# Minibinder variants against the ATP-binding domain of human RNA helicase DDX19A

Target sequence: MMLAEPPQNLIAQSQSGTGKTAAFVLAMLSRVEPSDRYPQCLCLSPTYELALQTGKVIEQMGKFYPELKLAYAVRGNKLERGQKISEQIVIGTPGTVLDWCSKLKFIDPKKIKVFVLDEADVMIATQGHQDQSIRIQRMLPRNCQMLLFSATFEDSVWKFAQKVVPDPNVI

Starting binder, 68 residues: MTQAERKAKLAELRRRFAEVIPKLDPTPVIIAFARAELRDLLRRGISERRADVLRVLVEFLEEIAANQ

A model of the two together, with the target as the first chain:
């Protein structure tokens, strides 16, 4: 029933590396409630390999909260229909995350507090990922924090970022 | 959190990221964003335990930036 003040949204240009990962992991750790055992943060990565790499950084920075767990929404990680996940952070690729939110209902998107779209320039280069990412974003509550990171901002990347991140701080 | 506990957590972070610290390149703008996030959350009344953890993480990022 309470409406939260809109969070600080971000579009950031950042070169490849782990520096930007630390920043968005801090944002997730700032808003997650570890005692609540349901997904509260979604992180989209363009590939299976980047999702695993980013997940390792999240796990290491999050060890201060022993209750905090990650789920990997990537191809090959099959859950049974109707299964609920208790992990507070979900990282994965757009197609699998969309399925977990809409088709399979493993995630209640209205409970998500932070949404991260990493590697946006790489993301839009894969057929279908742009549409899937926008469909996920449209399921999220208005008070969800939206963060987008990209190494480059060609016109197509910028147009995509503006569809995903309302009222952003641009850096 | 006591100062001793904070120092211990910072040392732990340094050890965990020792081989990747040169690749952690938090820009001044990203650090400013992280500070603003923490300030906003403190204003909204997060628990003292969570506040302490977040301060340590921000301090860690600041140390990385200052040494680069």
């Amino acid at each position: 029933m309470m409406l939260a003040e809109p969070p600080q949204n971000l579009i950031a240009q950042s070169q490849s590396g782990t520096g930007k990962t630390a920043a968005f992991v801090l944002a997730m750790l700032s808003r997650v409630e570890p005692s609540d055992r349901y997904p509260q943060c979604l992180c989209l990565s363009p590939t299976y390999e980047l999702a695993l790499q980013t997940g390792k950084v999240i796990e290491q920075m999050g060890k201060f909260y022993p209750e905090l767990k990650l789920a990997y929404a990537v191809r090959g990680n099959k859950l049974e229909r109707g299964q609920k996940i208790s992990e507070q952070i979900v990282i994965g690729t757009p197609g699998t995350v969309l399925d977990w939110c809409s088709k399979l209902k493993f995630i209640d998107p209205k409970k998500i507090k932070v949404f991260v779209l990493d590697e946006a320039d790489v993301m839009i280069a894969t057929q279908g990922h742009q549409d899937q990412s926008i469909r996920i974003q449209r399921m999220l509550p208005r008070n969800c924090q939206m963060l987008l990171f990209s190494a480059t901002f060609e016109d197509s990347v910028w147009k995509f970022a503006q569809k995903v991140v309302p009222d952003p701080n641009v850096i | 959190m006591t100062q001793a506990e904070r120092k211990a957590k910072l040392a732990e972070l340094r050890r965990r990221f020792a081989e990747v610290i040169p690749k952690l390149d938090p820009t001044p703008v990203i650090i400013a964003f992280a500070r603003a996030e923490l300030r906003d959350l403190l204003r909204r009344g997060i628990s003292e335990r969570r506040a302490d953890v977040l301060r340590v993480l921000v301090e860690f990022l600041e140390e990385i930036a200052a040494n680069q």

The site on DDX19A spans the G17–G19 loop, the helix from K20 to R31, and a second helix bearing V57, Q60, M61, K63 and F64. Nearby strands and the N-terminal segment border it. Every structure, gain, loss and neutral effect described here is computed rather than measured. Mutations always refer to the binder, and each variant is built on the best design so far, called the parent.

## 1. I30F + L57F

I30 lies in helix 2 and L57 in helix 3; their contacts are unknown because the starting binder cannot be placed reliably. Predicted binding by this variant resembles that of the parent, which is kept. F30 touches target G19, K20, A23 and F149, among others, and F57 meets target L26 and M61, but these contacts bring no clear advantage.

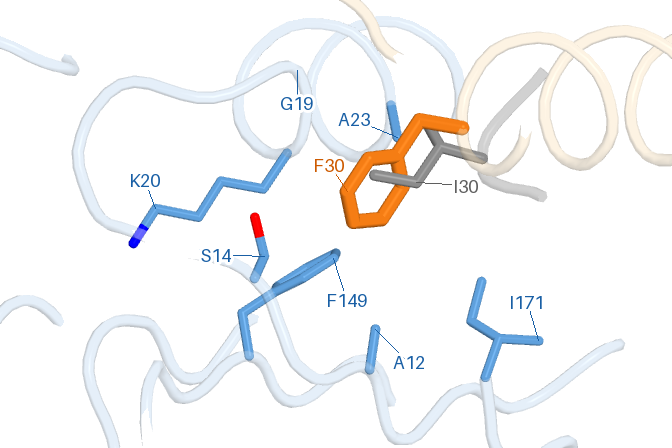
I30F near target K20, A23 and F149, with the old side chain gray, the new one orange and target residues blue. Here and below, any dashes link polar atoms that lie close in one sampled model; the description keeps to bonds found in a majority of the models.

## 2. F17S + L61V

Both mutations shrink hydrophobic side chains, in helices 1 and 3, whose starting contacts are unknown. In this variant, the binder's modelled hold on the target is weaker. No reliable placement emerges, so lost hydrophobic packing is only a possible cause.

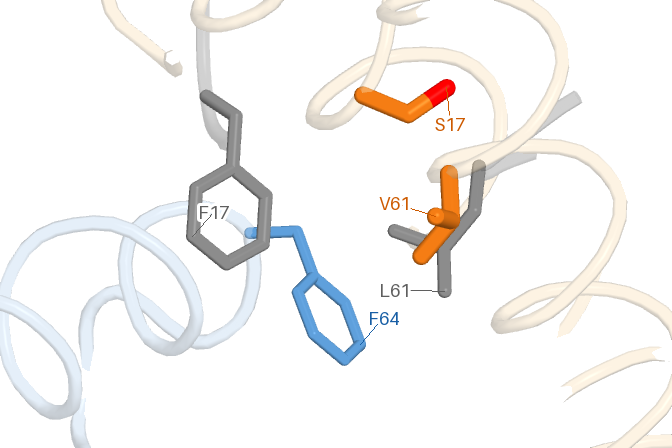
F17S + L61V with target F64, the parent overlaid on the variant's pose.

## 3. V29E + I30F

An acid and an aromatic ring replace aliphatic neighbors in helix 2, again without known partners. Engineered into the parent, the pair is predicted to loosen binding. The binding geometry remains uncertain. Because I30F also appears in the neutral variant 1, suspicion falls on the new charge, although it is not tested alone.

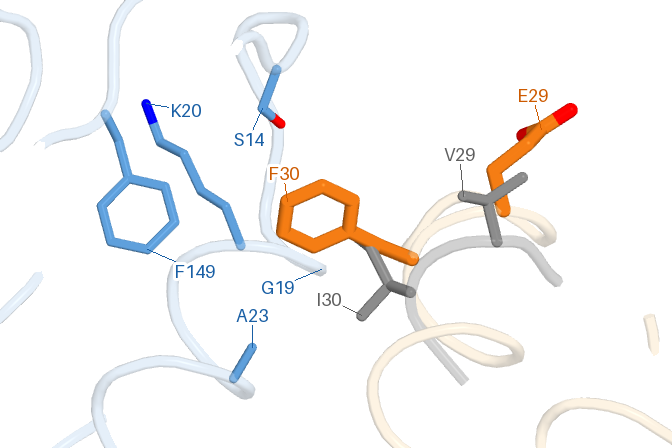
V29E + I30F with target K20, A23 and F149, the parent overlaid on the variant's pose.

## 4. K9R + R16F + I21D

K9 and R16 sit in helix 1 and I21 in the following loop, all without assignable contacts. Predicted binding surpasses that of the parent, and this variant replaces it. R9 hydrogen-bonds to the backbone of target K63, F16 rests against target K56, V57 and Q60, and D21 hydrogen-bonds to target T18. A neutral ring plausibly suits this lysine-bearing helix better than arginine, but the three effects cannot be separated.

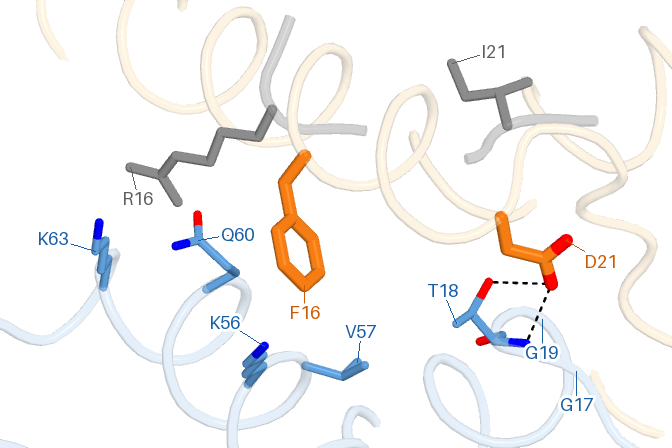
R16F and I21D with target T18, K56, V57 and Q60.

## 5. F16R + D40E + V53H

In the parent, F16 contacts target K56, V57 and Q60, D40 in helix 2 lies near the like-charged target E5, and V53 in helix 3 touches target F64 and Y65. In the variant, the computed hold is far weaker. The binder loses its defined placement, perhaps because two hydrophobic contact residues become polar.

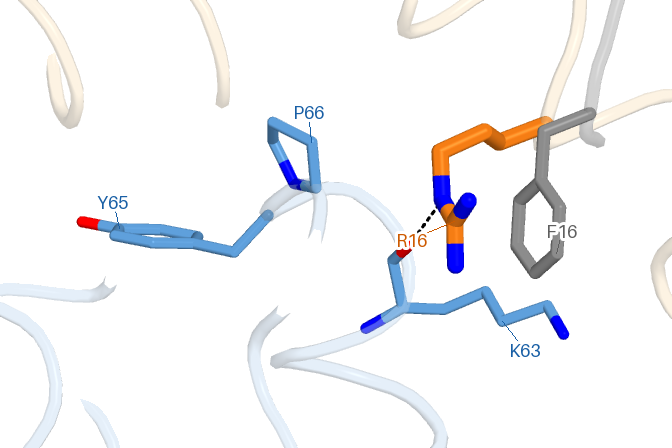
F16R with target K63, Y65 and P66, the parent overlaid on the variant's pose.

## 6. E37V

E37 in helix 2 forms a salt bridge with target R31. The mutation is predicted to preserve binding and is not carried forward. V37 only grazes target S30 and R31, suggesting that the bridge is dispensable or offset by small contact changes elsewhere.

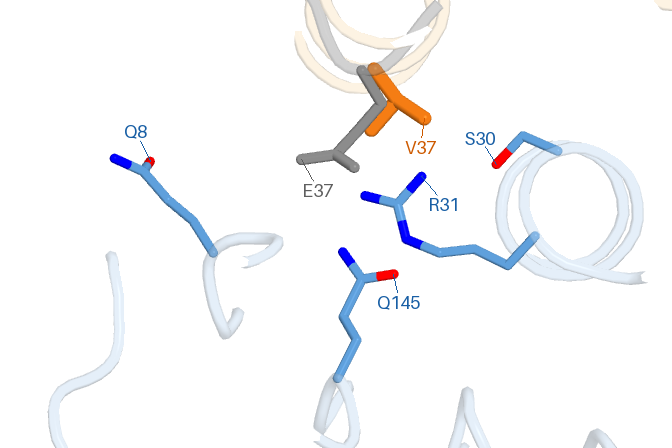
E37V with target Q8, S30, R31 and Q145.

## 7. D21S + V56F

D21 hydrogen-bonds to the side chain and backbone of target T18, while V56 in helix 3 touches target F64. Modelled binding resembles that of the parent, which stays. S21 retains a hydrogen bond to target T18 and F56 still meets target F64, so both replacements appear to fill the existing roles.

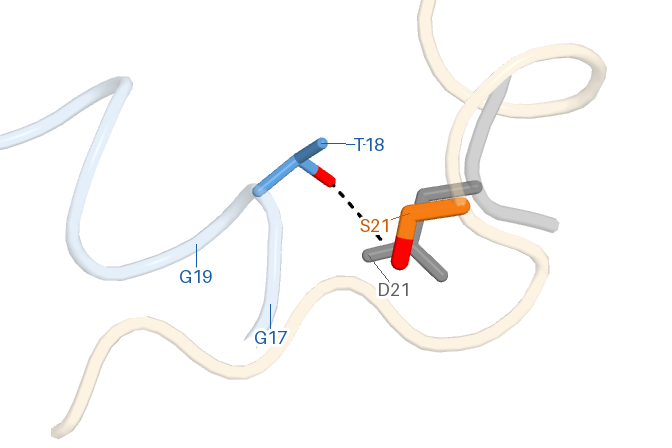
D21S with target G17, T18 and G19.

## 8. D21F

This mutation exchanges the loop aspartate bonded to target T18 for an aromatic ring. The binder's predicted hold is far stronger, and the variant becomes the parent. The binder shifts, seating F21 against target T21, A22 and V57 and bringing F16 onto target M61, K63 and F64. Nonpolar packing between the two target helices probably outweighs the lost hydrogen bonds and a lost salt bridge from binder E12 to target K63.

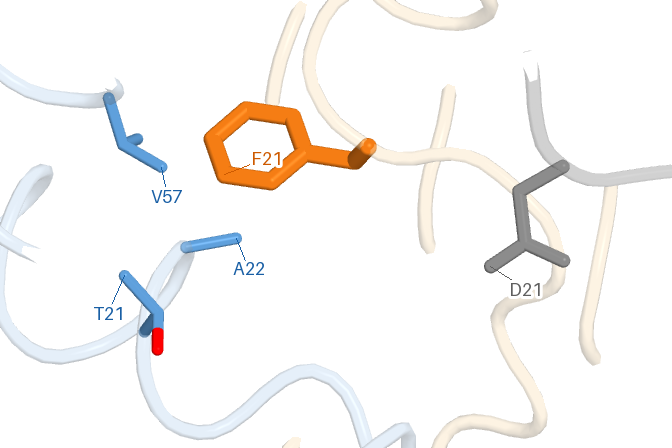
D21F with target T21, A22 and V57, the parent overlaid on the variant's pose.

## 9. F21T + V29E + A36S

F21 bridges the two target helices; in helix 2, V29 contacts target I171 and A36 brushes target Q8. Together, the mutations greatly loosen predicted binding. S36 gains a hydrogen bond to target Q8 and E29 stays against target I171, but binder T21 has no lasting partner, and a shift draws F16 off target M61, K63 and F64. Given variant 8, losing the ring is the likeliest cause.

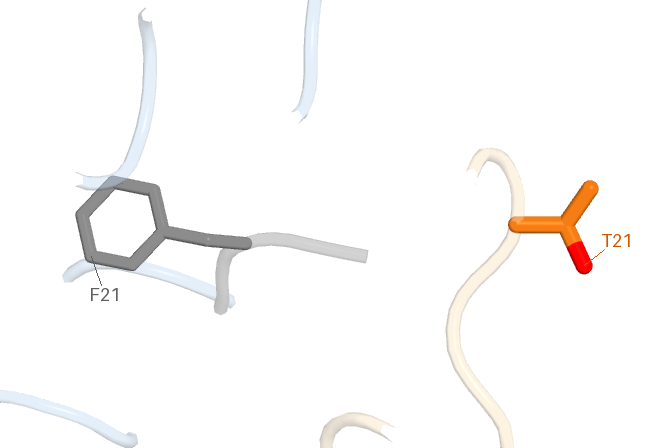
F21T, with the parent overlaid on the variant's pose.

## 10. R43K

R43 in helix 2 forms a salt bridge with target E5. Computed binding is similar to that of the parent, which is retained. K43 makes the same bridge, suggesting that either positive side chain serves.

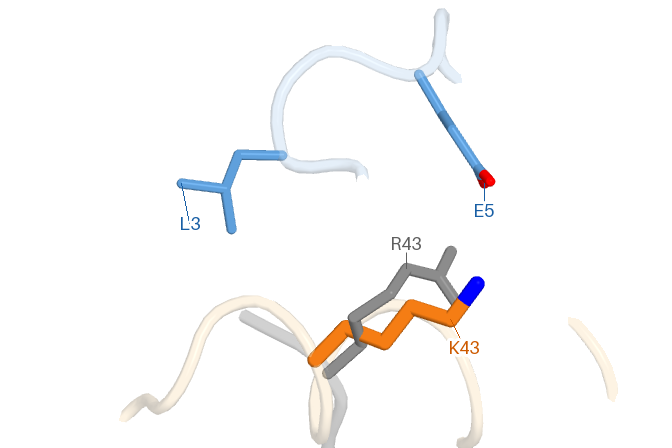
R43K with target L3 and E5.

## 11. D25R + I30F

Loop residue D25 shares a backbone hydrogen bond with target G17, and I30 lies against target G19, K20 and A23. In this variant, the expected hold is weaker. R25 keeps the backbone bond, while F30 reaches target A12, S14, F149 and I171 but leaves A23. Binder R43 and R44 lose their polar links to target E5 and S30. The larger ring may displace helix 2, though the charge reversal could also contribute.

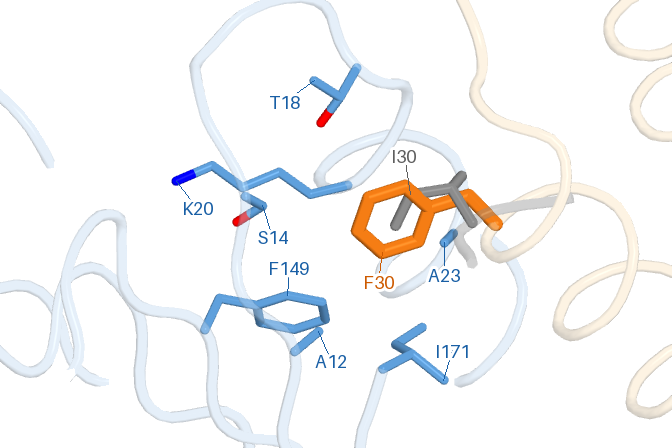
I30F with target A12, K20, A23, F149 and I171.

## 12. F21T + D25E

Both positions are in the loop, where F21 contacts target T21, A22 and V57 and D25 bonds to target G17. Predicted binding trails that of the parent by a wide margin. Binder T21 finds no stable contact, E25 merely skims target G19, and the binder shifts. The parallel with variant 9 implicates the missing ring, possibly compounded by the lost backbone bond.

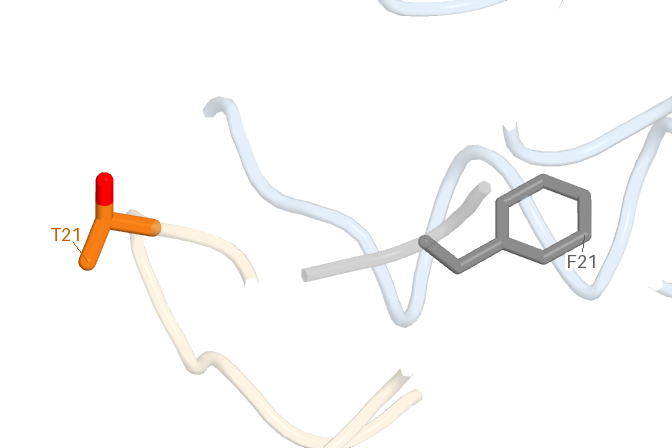
F21T in this double variant, with the parent overlaid on its pose.

## 13. I30M

A flexible methionine replaces the branched isoleucine that meets target G19, K20 and A23. This single mutation sharply loosens modelled binding. M30 gives up those partners and touches only target I171. Isoleucine's compact shape seems to fit here in a way that hydrophobicity alone cannot supply.

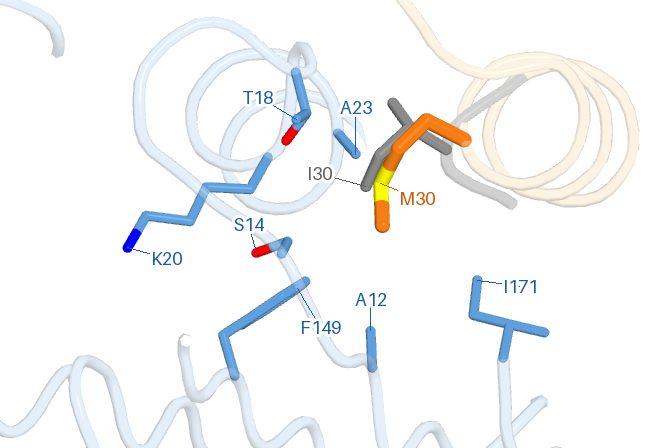
I30M with target K20, A23, F149 and I171.

## 14. F16P + L24Y

F16 covers target Q60, M61, K63 and F64, and loop residue L24 touches target G17 and G19. In this variant, the predicted hold is far weaker. The complex cannot be modelled reliably. Proline removes the ring and may disrupt helix 1, while tyrosine may crowd the target loop.

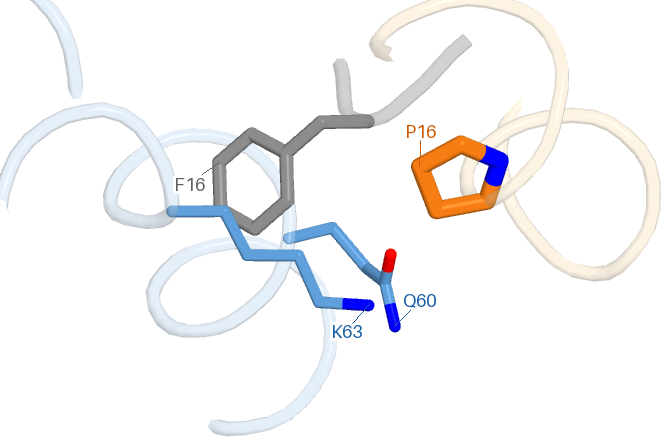
F16P with target Q60 and K63, the parent overlaid on the variant's pose.

## 15. E37T + R49A

E37 touches target L26, pairs with target R31 and hydrogen-bonds to target Q145; R49 in helix 3 just reaches target F64. The mutations slightly tighten predicted binding and are carried forward. T37 keeps only the target L26 contact, A49 has no regular partner, and binder R50 gains contact with target P34. These changes do not clearly explain the small gain.

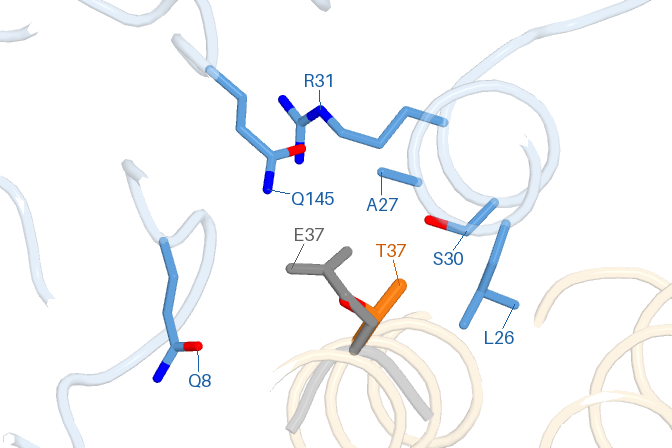
E37T with target L26, R31 and Q145.

## 16. F21W + T27N

In the loop, F21 sits against target T21, A22 and V57, and T27 against target T18. Computed binding falls far behind that of the parent. No dependable placement remains. Tryptophan may be too large for the space between the target helices, but T27N could share responsibility.

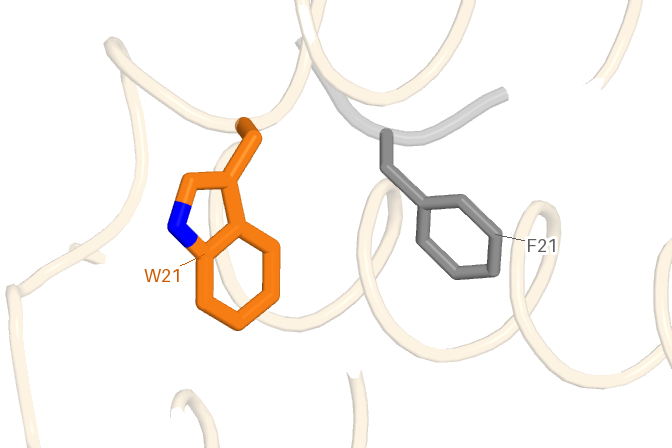
F21W, with the parent overlaid on the variant's pose.

## Final design and target preferences

The best design is variant 15, which carries K9R + R16F + I21F + E37T + R49A relative to the start. It is predicted to bind far better, with a confidently modelled interface.

Final sequence: MTQAERKARLAELRRFFAEVFPKLDPTPVIIAFARATLRDLLRRGISEARADVLRVLVEFLEEIAANQ

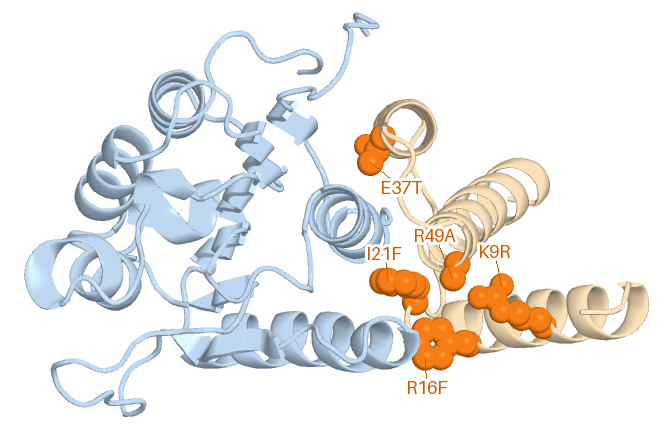
The final complex, with the target pale blue, the binder pale orange and side chains that differ from the start as orange spheres.

The predictions favor a largely hydrophobic interface with closely fitted side chains. The clearest preferences, each supported by a single mutation, are phenylalanine at binder position 21, against target T21, A22 and V57, and isoleucine at 30, against target G19, K20 and A23. Phenylalanine at 16, along the target's Q60–F64 stretch, also appears favored, although that evidence comes from combined mutations.

In the final model, binder F33 adds packing against target L10, A23, A27 and L147, and binder L54, L57 and V58 gather around target L26. The backbone of binder D25 bonds to target G17. Either arginine or lysine at 43 can pair with target E5, whereas position 37 needs no salt bridge.

The predictions argue against small polar residues at 21 and methionine at 30. Less directly, they disfavor tryptophan at 21, arginine or proline at 16, and glutamate at 29. Phenylalanine at 30 touches more of the target, yet no variant containing it improves predicted binding.